Nanobody variants against a DUF6455 domain-containing protein from Hoeflea

The binder covers a mostly helical surface in the N-terminal part of a DUF6455 domain-containing protein from Hoeflea, where nonpolar side chains lie among charged and polar ones. All structures and binding effects described here are computed, and none has been measured.

Target sequence: MSVLDIFSRLTQQADLMDAMMKKLGVADEMWKLPDHAGVLRRAANRCLMCDRPDACEHWLANEANPDEAPGFCRNHDLFERVLENMENEAQPVT

Starting nanobody: QWQLVESGGGLVQAGGSLRLSCTASGFSSPLSAMGWYRQTAGNEREWVAFIDRFFSPTYADSVKGRFTISRDNAKNTVYLQMNSLKPEDTAVYYCAAAEGFGNPPIHWGQGTPVTVSS

Structure prediction before any mutation:
């Protein structure tokens, strides 16, 4: 296995996850979680194991203001839980 | 100008421990990954451990269970805790960092020598 290949894959997957989190608007909320280091580590490992980087890149390029995480994403359930929590927090108290 | 500054290398007896540090400064973009390569004389560089900015570590099989990589994003610093050192771990250890998206350029430090005596 090429040392350069694994380094390139690690950086590509981390960059895609970062872009996904920012596109969904969950990045700041995830970094505020009490166990954010563990949560983010496990999510990044799912992206590292992912066979669909092309689908992720395509989705990121074509979705302007997504309301939901994409169904192909191994972090779909995680991102949806974060989005749901943010929607609950955004409701007016009145 | 960017810098990668390694420290913590030295001479240690087999079975001992060392902790390497590498601090990054002066980069224009966030570092998507940081880690360590090592090289012995006459050999190609061998990757040792990498960690992305989300704290996900990856280890070479030769060091799993003995080495631990960690990262402090606020300080742009990566650490390598090396336990149960063997003479085969003797090498120059280079800090490496990847800057930006896509197929980013990889930046290398000057290296810190580690010698494990039997």
């Amino acid at each position: 296995m090429s040392v350069l290949d694994i380094f390139s894959r690690l950086t590509q997957q981390a960059d895609l996850m970062d872009a996904m989190m920012k596109k969904l608007g969950v990045a700041d909320e995830m970094w505020k979680l009490p166990d954010h280091a563990g949560v983010l580590r496990r999510a990044a490992n799912r992206c590292l194991m992912c066979d669909r980087p092309d689908a992720c890149e395509h989705w990121l390029a074509n979705e302007a203001n997504p309301d939901e995480a994409p169904g192909f994403c191994r972090n779909h359930d995680l991102f949806e839980r974060v989005l749901e929590n943010m929607e609950n927090e955004a409701q007016p108290v009145t | 100008q960017w810098q990668l500054v390694e420290s913590g290398g030295g001479l240690v007896q087999a079975g001992g421990s060392l902790r390497l540090s590498c601090t990054a400064s002066g980069f224009s973009s966030p570092l998507s990954a940081m880690g360590w390569y090592r090289q012995t004389a006459g050999n190609e560089r061998e990757w040792v451990a990498f960690i992305d900015r989300f704290f996900s570590p990856t280890y070479a099989d030769s060091v799993k269970g003995r080495f631990t990589i960690s990262r402090d994003n606020a300080k742009n610093t990566v650490y390598l805790q090396m336990n149960s050192l063997k003479p085969e771990d003797t090498a120059v250890y280079y800090c490496a960092a990847a800057e930006g998206f896509g197929n980013p350029p990889i930046h290398w430090g000057q290296g810190t020598p580690v010698t494990v005596s039997s």

The starting design is the first incumbent, meaning the best design so far. Each round mutates the incumbent and is compared with it.

Round 1 changes phenylalanine 54 to valine in CDR2, and the calculation strongly disfavors it. The phenylalanine lies among target Ala14, Met17, Asp18, Met21, Trp31, Leu40 and Ala44, with a main-chain hydrogen bond to the backbone of target Arg41. The variant cannot be placed reliably, probably because valine is too small for this largely nonpolar pocket.

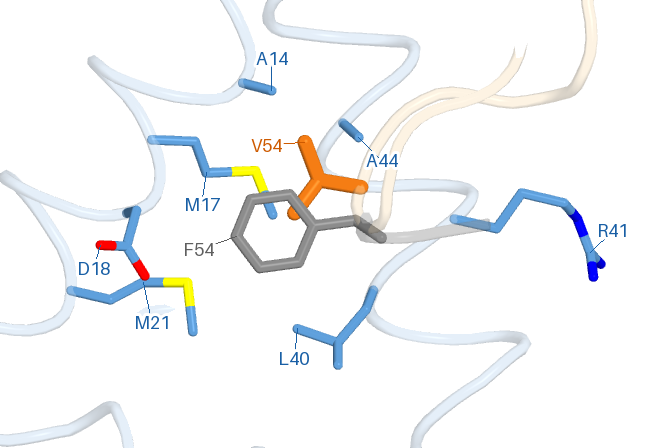
Phenylalanine 54 to valine, overlaid on the earlier pose, with the old side chain gray, the new one orange, and target residues including Met17, Met21 and Leu40 blue. Here and below, any dashes link polar atoms that lie close in one sampled model; the text follows the consensus of the predictions, so the two can differ.

In round 2, aspartate 52 to methionine, also in CDR2, is predicted to be very harmful. The aspartate rests against target Ala14, whereas the methionine variant has no dependable binding position. A long side chain may not fit so close to the helix.

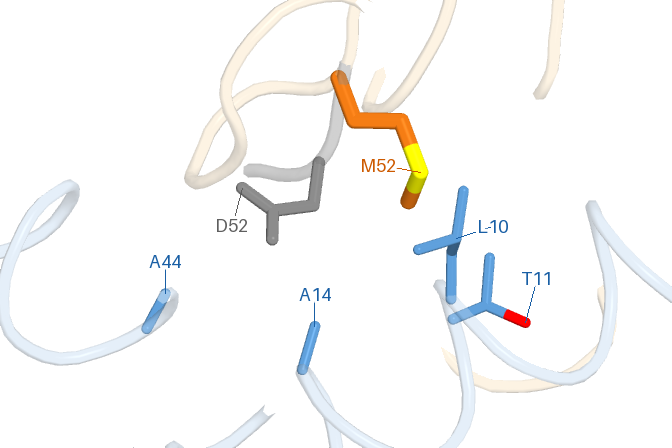
Aspartate 52 to methionine, with target Leu10, Thr11, Ala14 and Ala44.

Round 3 takes phenylalanine 54 to leucine, and the variant is predicted to bind much more weakly. No trustworthy complex emerges. Leucine keeps the hydrophobic character, so the pocket around target Met17, Met21 and Trp31 seems also to need a ring's size or flat shape.

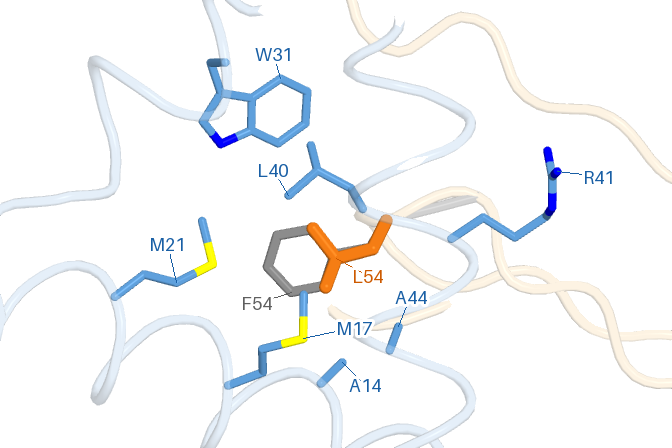
Phenylalanine 54 to leucine, overlaid on the earlier pose, with target Met17, Met21, Trp31 and Leu40.

Round 4 pairs serine 32 to alanine in CDR1 with phenylalanine 101 to isoleucine in CDR3, and the modelled interface deteriorates. Alanine settles against target Thr11, which serine only grazes, and isoleucine meets target Asp15 as phenylalanine does. These contacts do not explain the decline or show which mutation causes it.

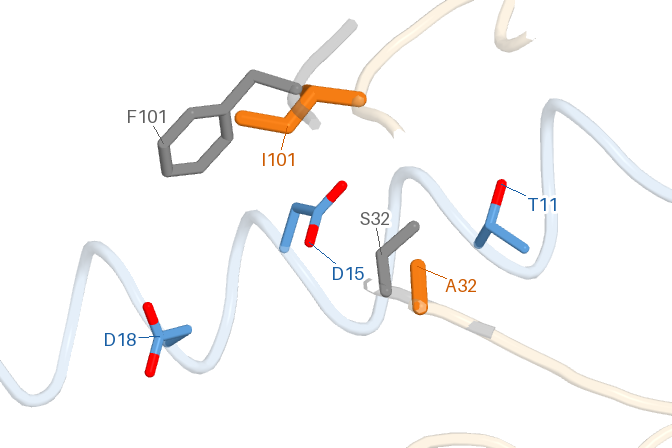
Serine 32 to alanine and phenylalanine 101 to isoleucine, with target Thr11, Asp15 and Asp18.

Serine 56 to aspartate, in round 5, is computed to be highly unfavorable. This CDR2 serine makes only glancing contact with target Arg41, Ala44 and Asn45, and with aspartate the binder's placement becomes uncertain. The cost of partly burying a charge may outweigh any attraction to the arginine.

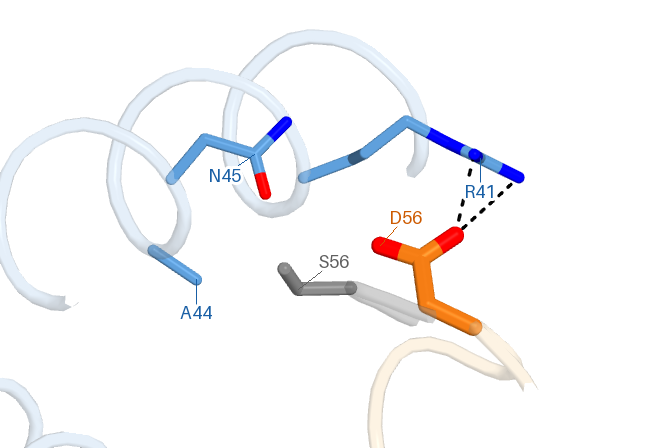
Serine 56 to aspartate, with target Arg41, Ala44 and Asn45.

Round 6 mutates glycine 100 to aspartate in CDR3, which is predicted to be harmful. Glycine has no lasting target contact, while the new carboxylate sits near target Asp15 and probably repels it. Binder Phe101 gains contacts with target Thr11, Gln12 and Asp15, but binder Trp47 leaves target Val3. Target Ala14 also loses its contact with binder Asp52 and its backbone hydrogen bond from binder Arg53.

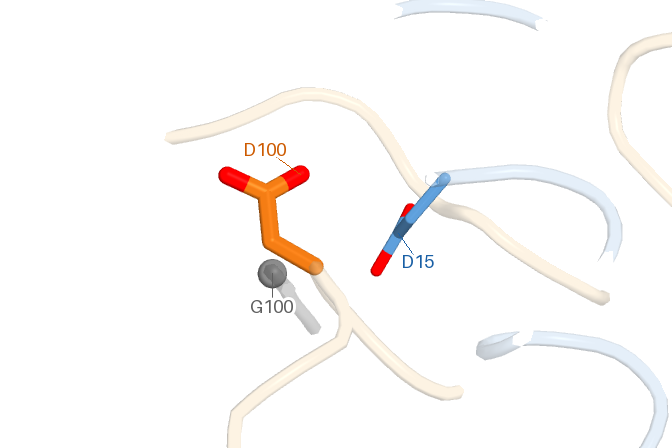
Glycine 100 to aspartate, with target Asp15.

In round 7, phenylalanine 54 to tyrosine is disfavored by the calculation. The penalty is smaller than for valine or leucine, although this complex is also uncertain. Keeping the ring plausibly preserves some fit, while the added hydroxyl may be hard to accommodate among the target's nonpolar side chains.

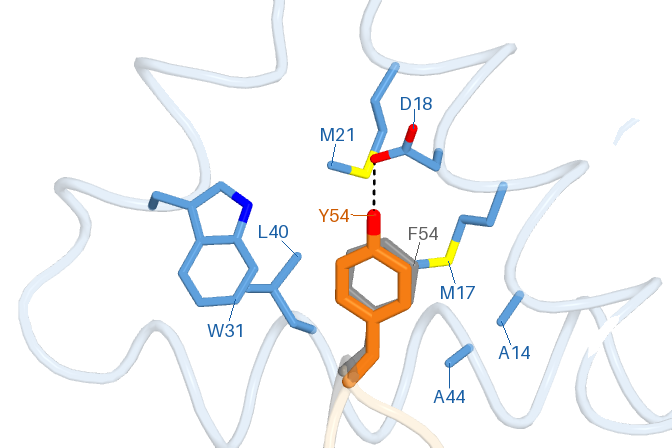
Phenylalanine 54 to tyrosine, with target Met17, Asp18, Met21 and Trp31.

Round 8 changes arginine 53 to histidine in CDR2, and predicted binding is far weaker. Arginine forms salt bridges with target Asp15 and Asp18 and hydrogen-bonds to the backbone of target Ala14. The variant finds no convincing position, likely because histidine is shorter and mostly uncharged.

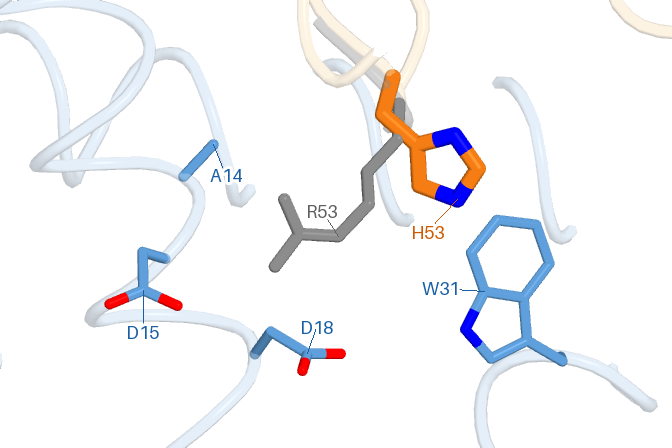
Arginine 53 to histidine, with target Ala14, Asp15, Asp18 and Trp31.

Round 9 changes serine 56 to leucine, and the modelled interface improves greatly. Leucine presses against target Arg41, Ala44 and Asn45, which serine only brushes, and reaches target Leu48. Filling this space with a nonpolar group is the likely benefit. Elsewhere, binder Ser32 gains a hydrogen bond to target Asp15, and binder Arg53 loses its bond to the backbone of target Ala14. This variant becomes the incumbent.

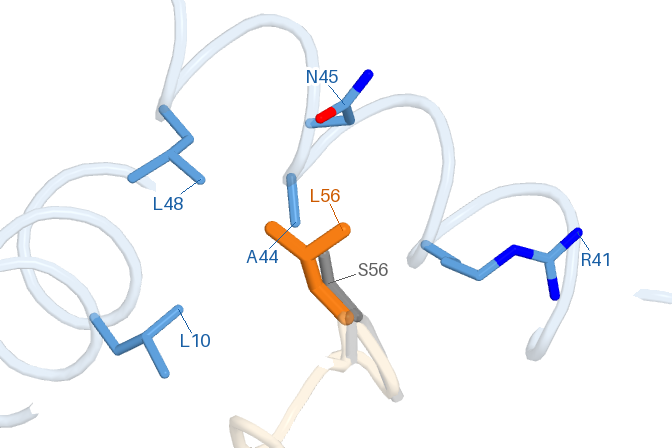
Serine 56 to leucine, with target Leu10, Arg41, Ala44, Asn45 and Leu48.

Round 10 combines aspartate 52 to asparagine with threonine 58 to isoleucine, both in CDR2, and the pair is computed to be favorable. Asparagine keeps the contact with target Ala14, adds one with target Leu10, and hydrogen-bonds to target Gln13 and the Leu10 backbone. Its amide can donate hydrogen bonds, which a carboxylate cannot. Isoleucine lies against target Met1 and Leu10, where threonine only skims target Ile6 and Leu10.

Nearby, binder Arg53 regains its bond to target Ala14 and binder Phe55 reaches target Leu40, while binder Ser32 loses its bond to target Asp15 and binder Phe54 parts from target Ala44. Neither mutation can be credited alone, and both are carried forward.

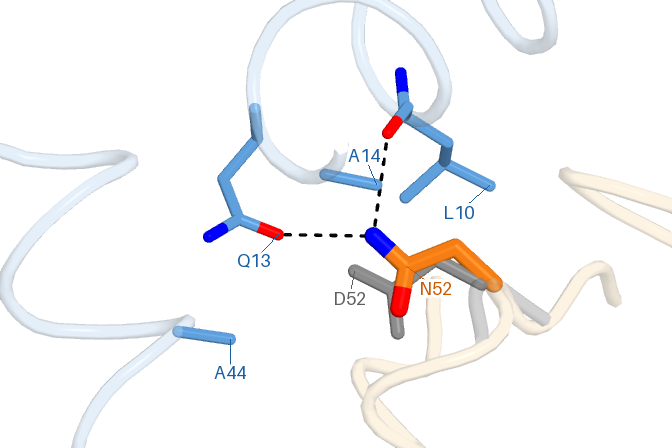
Aspartate 52 to asparagine, with target Leu10, Gln13, Ala14 and Ala44.

In round 11, phenylalanine 54 to methionine together with leucine 56 to isoleucine is strongly disfavored by the calculation. In the incumbent, the ring fills its pocket and the leucine touches target Leu10, Gln13, Ala44, Asn45 and Leu48. The variant yields no reliable complex. Losing the ring, branching closer to the backbone at position 56, or both could be responsible.

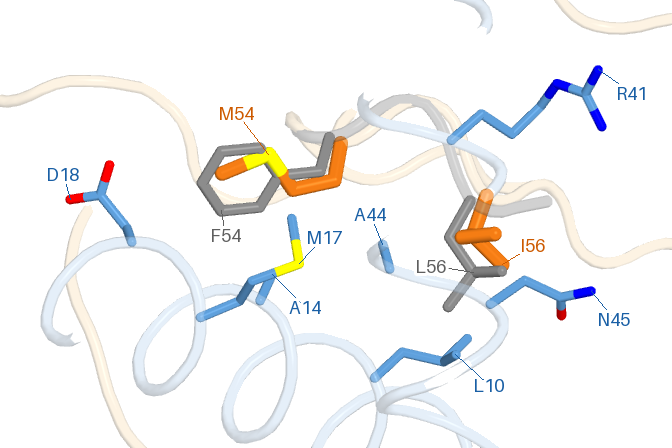
Phenylalanine 54 to methionine and leucine 56 to isoleucine, with target Leu10, Met17, Arg41 and Asn45.

Round 12 takes asparagine 52 to phenylalanine, which is predicted to be very harmful. The binder's position is left unresolved. A phenyl ring cannot reproduce the hydrogen bonds to target Leu10 and Gln13, and like methionine it is probably too bulky here.

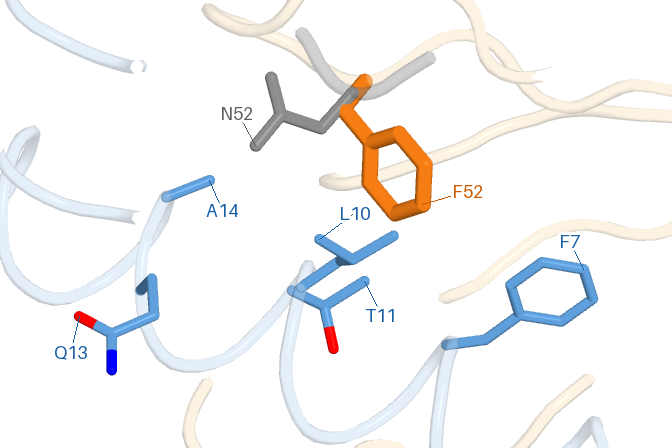
Asparagine 52 to phenylalanine, with target Phe7, Leu10, Thr11, Gln13 and Ala14.

Phenylalanine 54 to isoleucine, in round 13, is computed to be highly unfavorable. No credible arrangement replaces the ring's contacts with target Met17, Met21, Trp31 and Leu40. As with valine and leucine, a branched aliphatic group appears to be a poor match for the pocket.

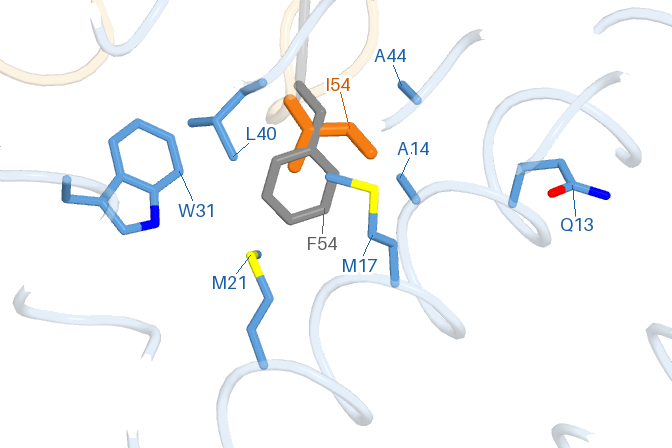
Phenylalanine 54 to isoleucine, with target Met17, Met21, Trp31 and Leu40.

Round 14 mutates asparagine 52 to threonine, and the modelled interface deteriorates sharply. Threonine still touches target Leu10 but lacks asparagine's hydrogen bonds and its contact with target Ala14. Binder Arg53 also lets go of that alanine and binder Phe50 leaves target Ile6, though binder Trp47 picks up target Val3. Being small and polar seems insufficient without the amide's reach and geometry.

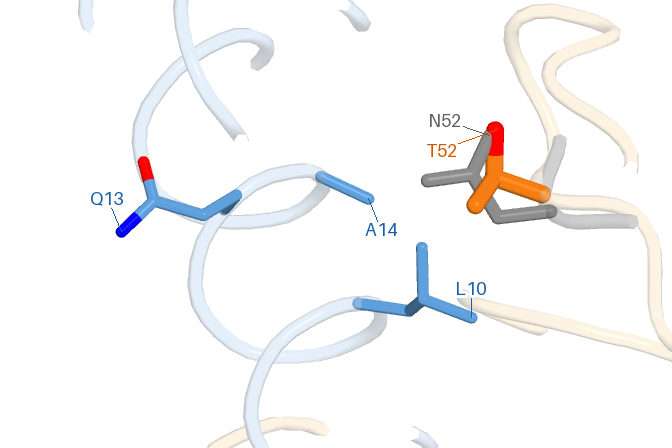
Asparagine 52 to threonine, with target Leu10, Gln13 and Ala14.

Round 15 changes serine 29 to histidine in CDR1, and the variant is predicted to bind more tightly. Neither residue touches the target consistently, so direct contacts offer no explanation. The effect may run through CDR3, where Phe101 now leans on target Ser8 and Thr11 instead of Asp15, and Pro105 replaces Ile106 against target Phe7. Binder Arg53 loses its hydrogen bond to target Ala14. The histidine joins the incumbent.

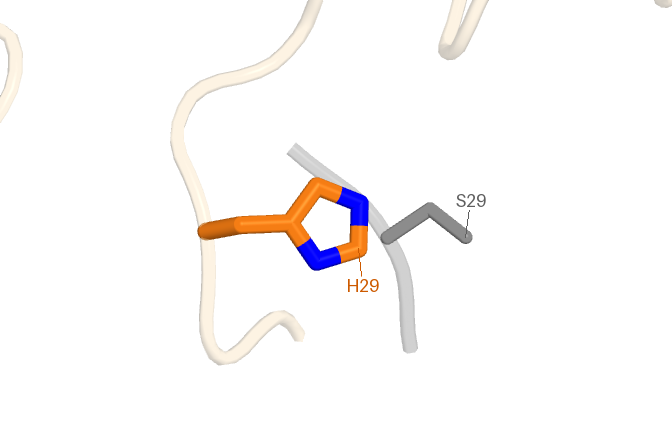
Serine 29 to histidine, with the old binder overlaid on the new pose and no target residue near enough to draw.

In round 16, alanine 96 to tyrosine in CDR3 is heavily disfavored by the calculation. Alanine touches target Phe7, while tyrosine makes no persistent target contact, suggesting that the ring cannot fit in the same space. Binder Trp47 loses a hydrogen bond to target Met1, and binder Phe50 and Asn52 lose packing against target Ile6 and Leu10, respectively. Gains by binder Arg53 at target Ala14 and binder Ile58 at target Ile6 apparently do not compensate.

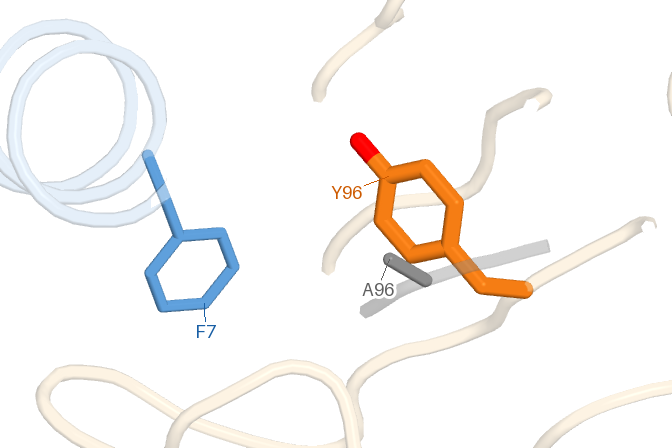
Alanine 96 to tyrosine, with target Phe7.

Round 17 combines asparagine 52 to threonine with phenylalanine 101 to isoleucine, and the design is predicted to bind far more weakly. Threonine again retains only packing against target Leu10. Isoleucine touches target Asp15 and keeps the backbone hydrogen bond to it, but gives up target Ser8, Thr11 and Gln12. Framework contacts shift toward target Val3, and binder Leu56 leaves target Leu10. The threonine mutation alone is very unfavorable in round 14, so isoleucine's share is unclear.

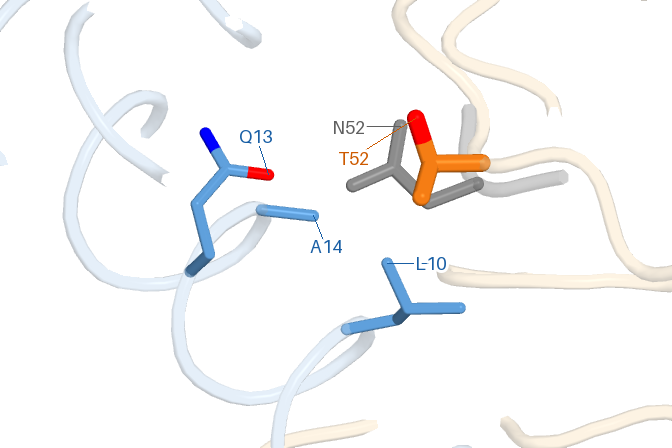
Asparagine 52 to threonine, with target Leu10, Gln13 and Ala14.

The best design overall is the incumbent from round 15, carrying serine 29 to histidine, aspartate 52 to asparagine, serine 56 to leucine and threonine 58 to isoleucine. Its interface is modelled with confidence, and it is predicted to bind much more tightly than the starting design.

Final nanobody: QWQLVESGGGLVQAGGSLRLSCTASGFSHPLSAMGWYRQTAGNEREWVAFINRFFLPIYADSVKGRFTISRDNAKNTVYLQMNSLKPEDTAVYYCAAAEGFGNPPIHWGQGTPVTVSS

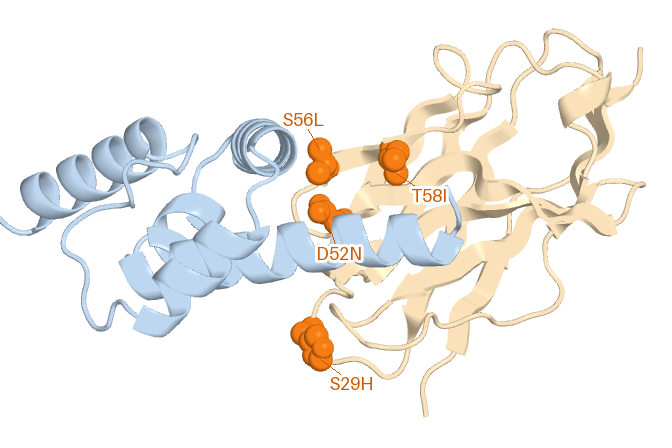
The whole final complex, with the target pale blue, the binder pale orange and the side chains that differ from the start as orange spheres.

For this target, the predictions favor a binder anchored by CDR2. They prefer phenylalanine at position 54, in the pocket lined by target Met17, Met21, Trp31 and Leu40, and arginine at 53, opposite target Asp15 and Asp18. Nonpolar leucine at 56, against target Ala44 and Leu48, gives the largest computed gain. Position 52 does best with a compact hydrogen-bonding amide, although its advantage over aspartate is seen only alongside isoleucine at 58. Around this core, binder Ala33, Phe50, Ala96, Ala98 and Pro105 surround target Phe7, and histidine at 29 is predicted to help, perhaps indirectly.

The calculations argue against aliphatic residues or tyrosine at binder position 54, histidine at 53, bulky residues or threonine at 52, and a large ring at 96. They also disfavor aspartate at 56, and at 100, where it faces the like charge of target Asp15.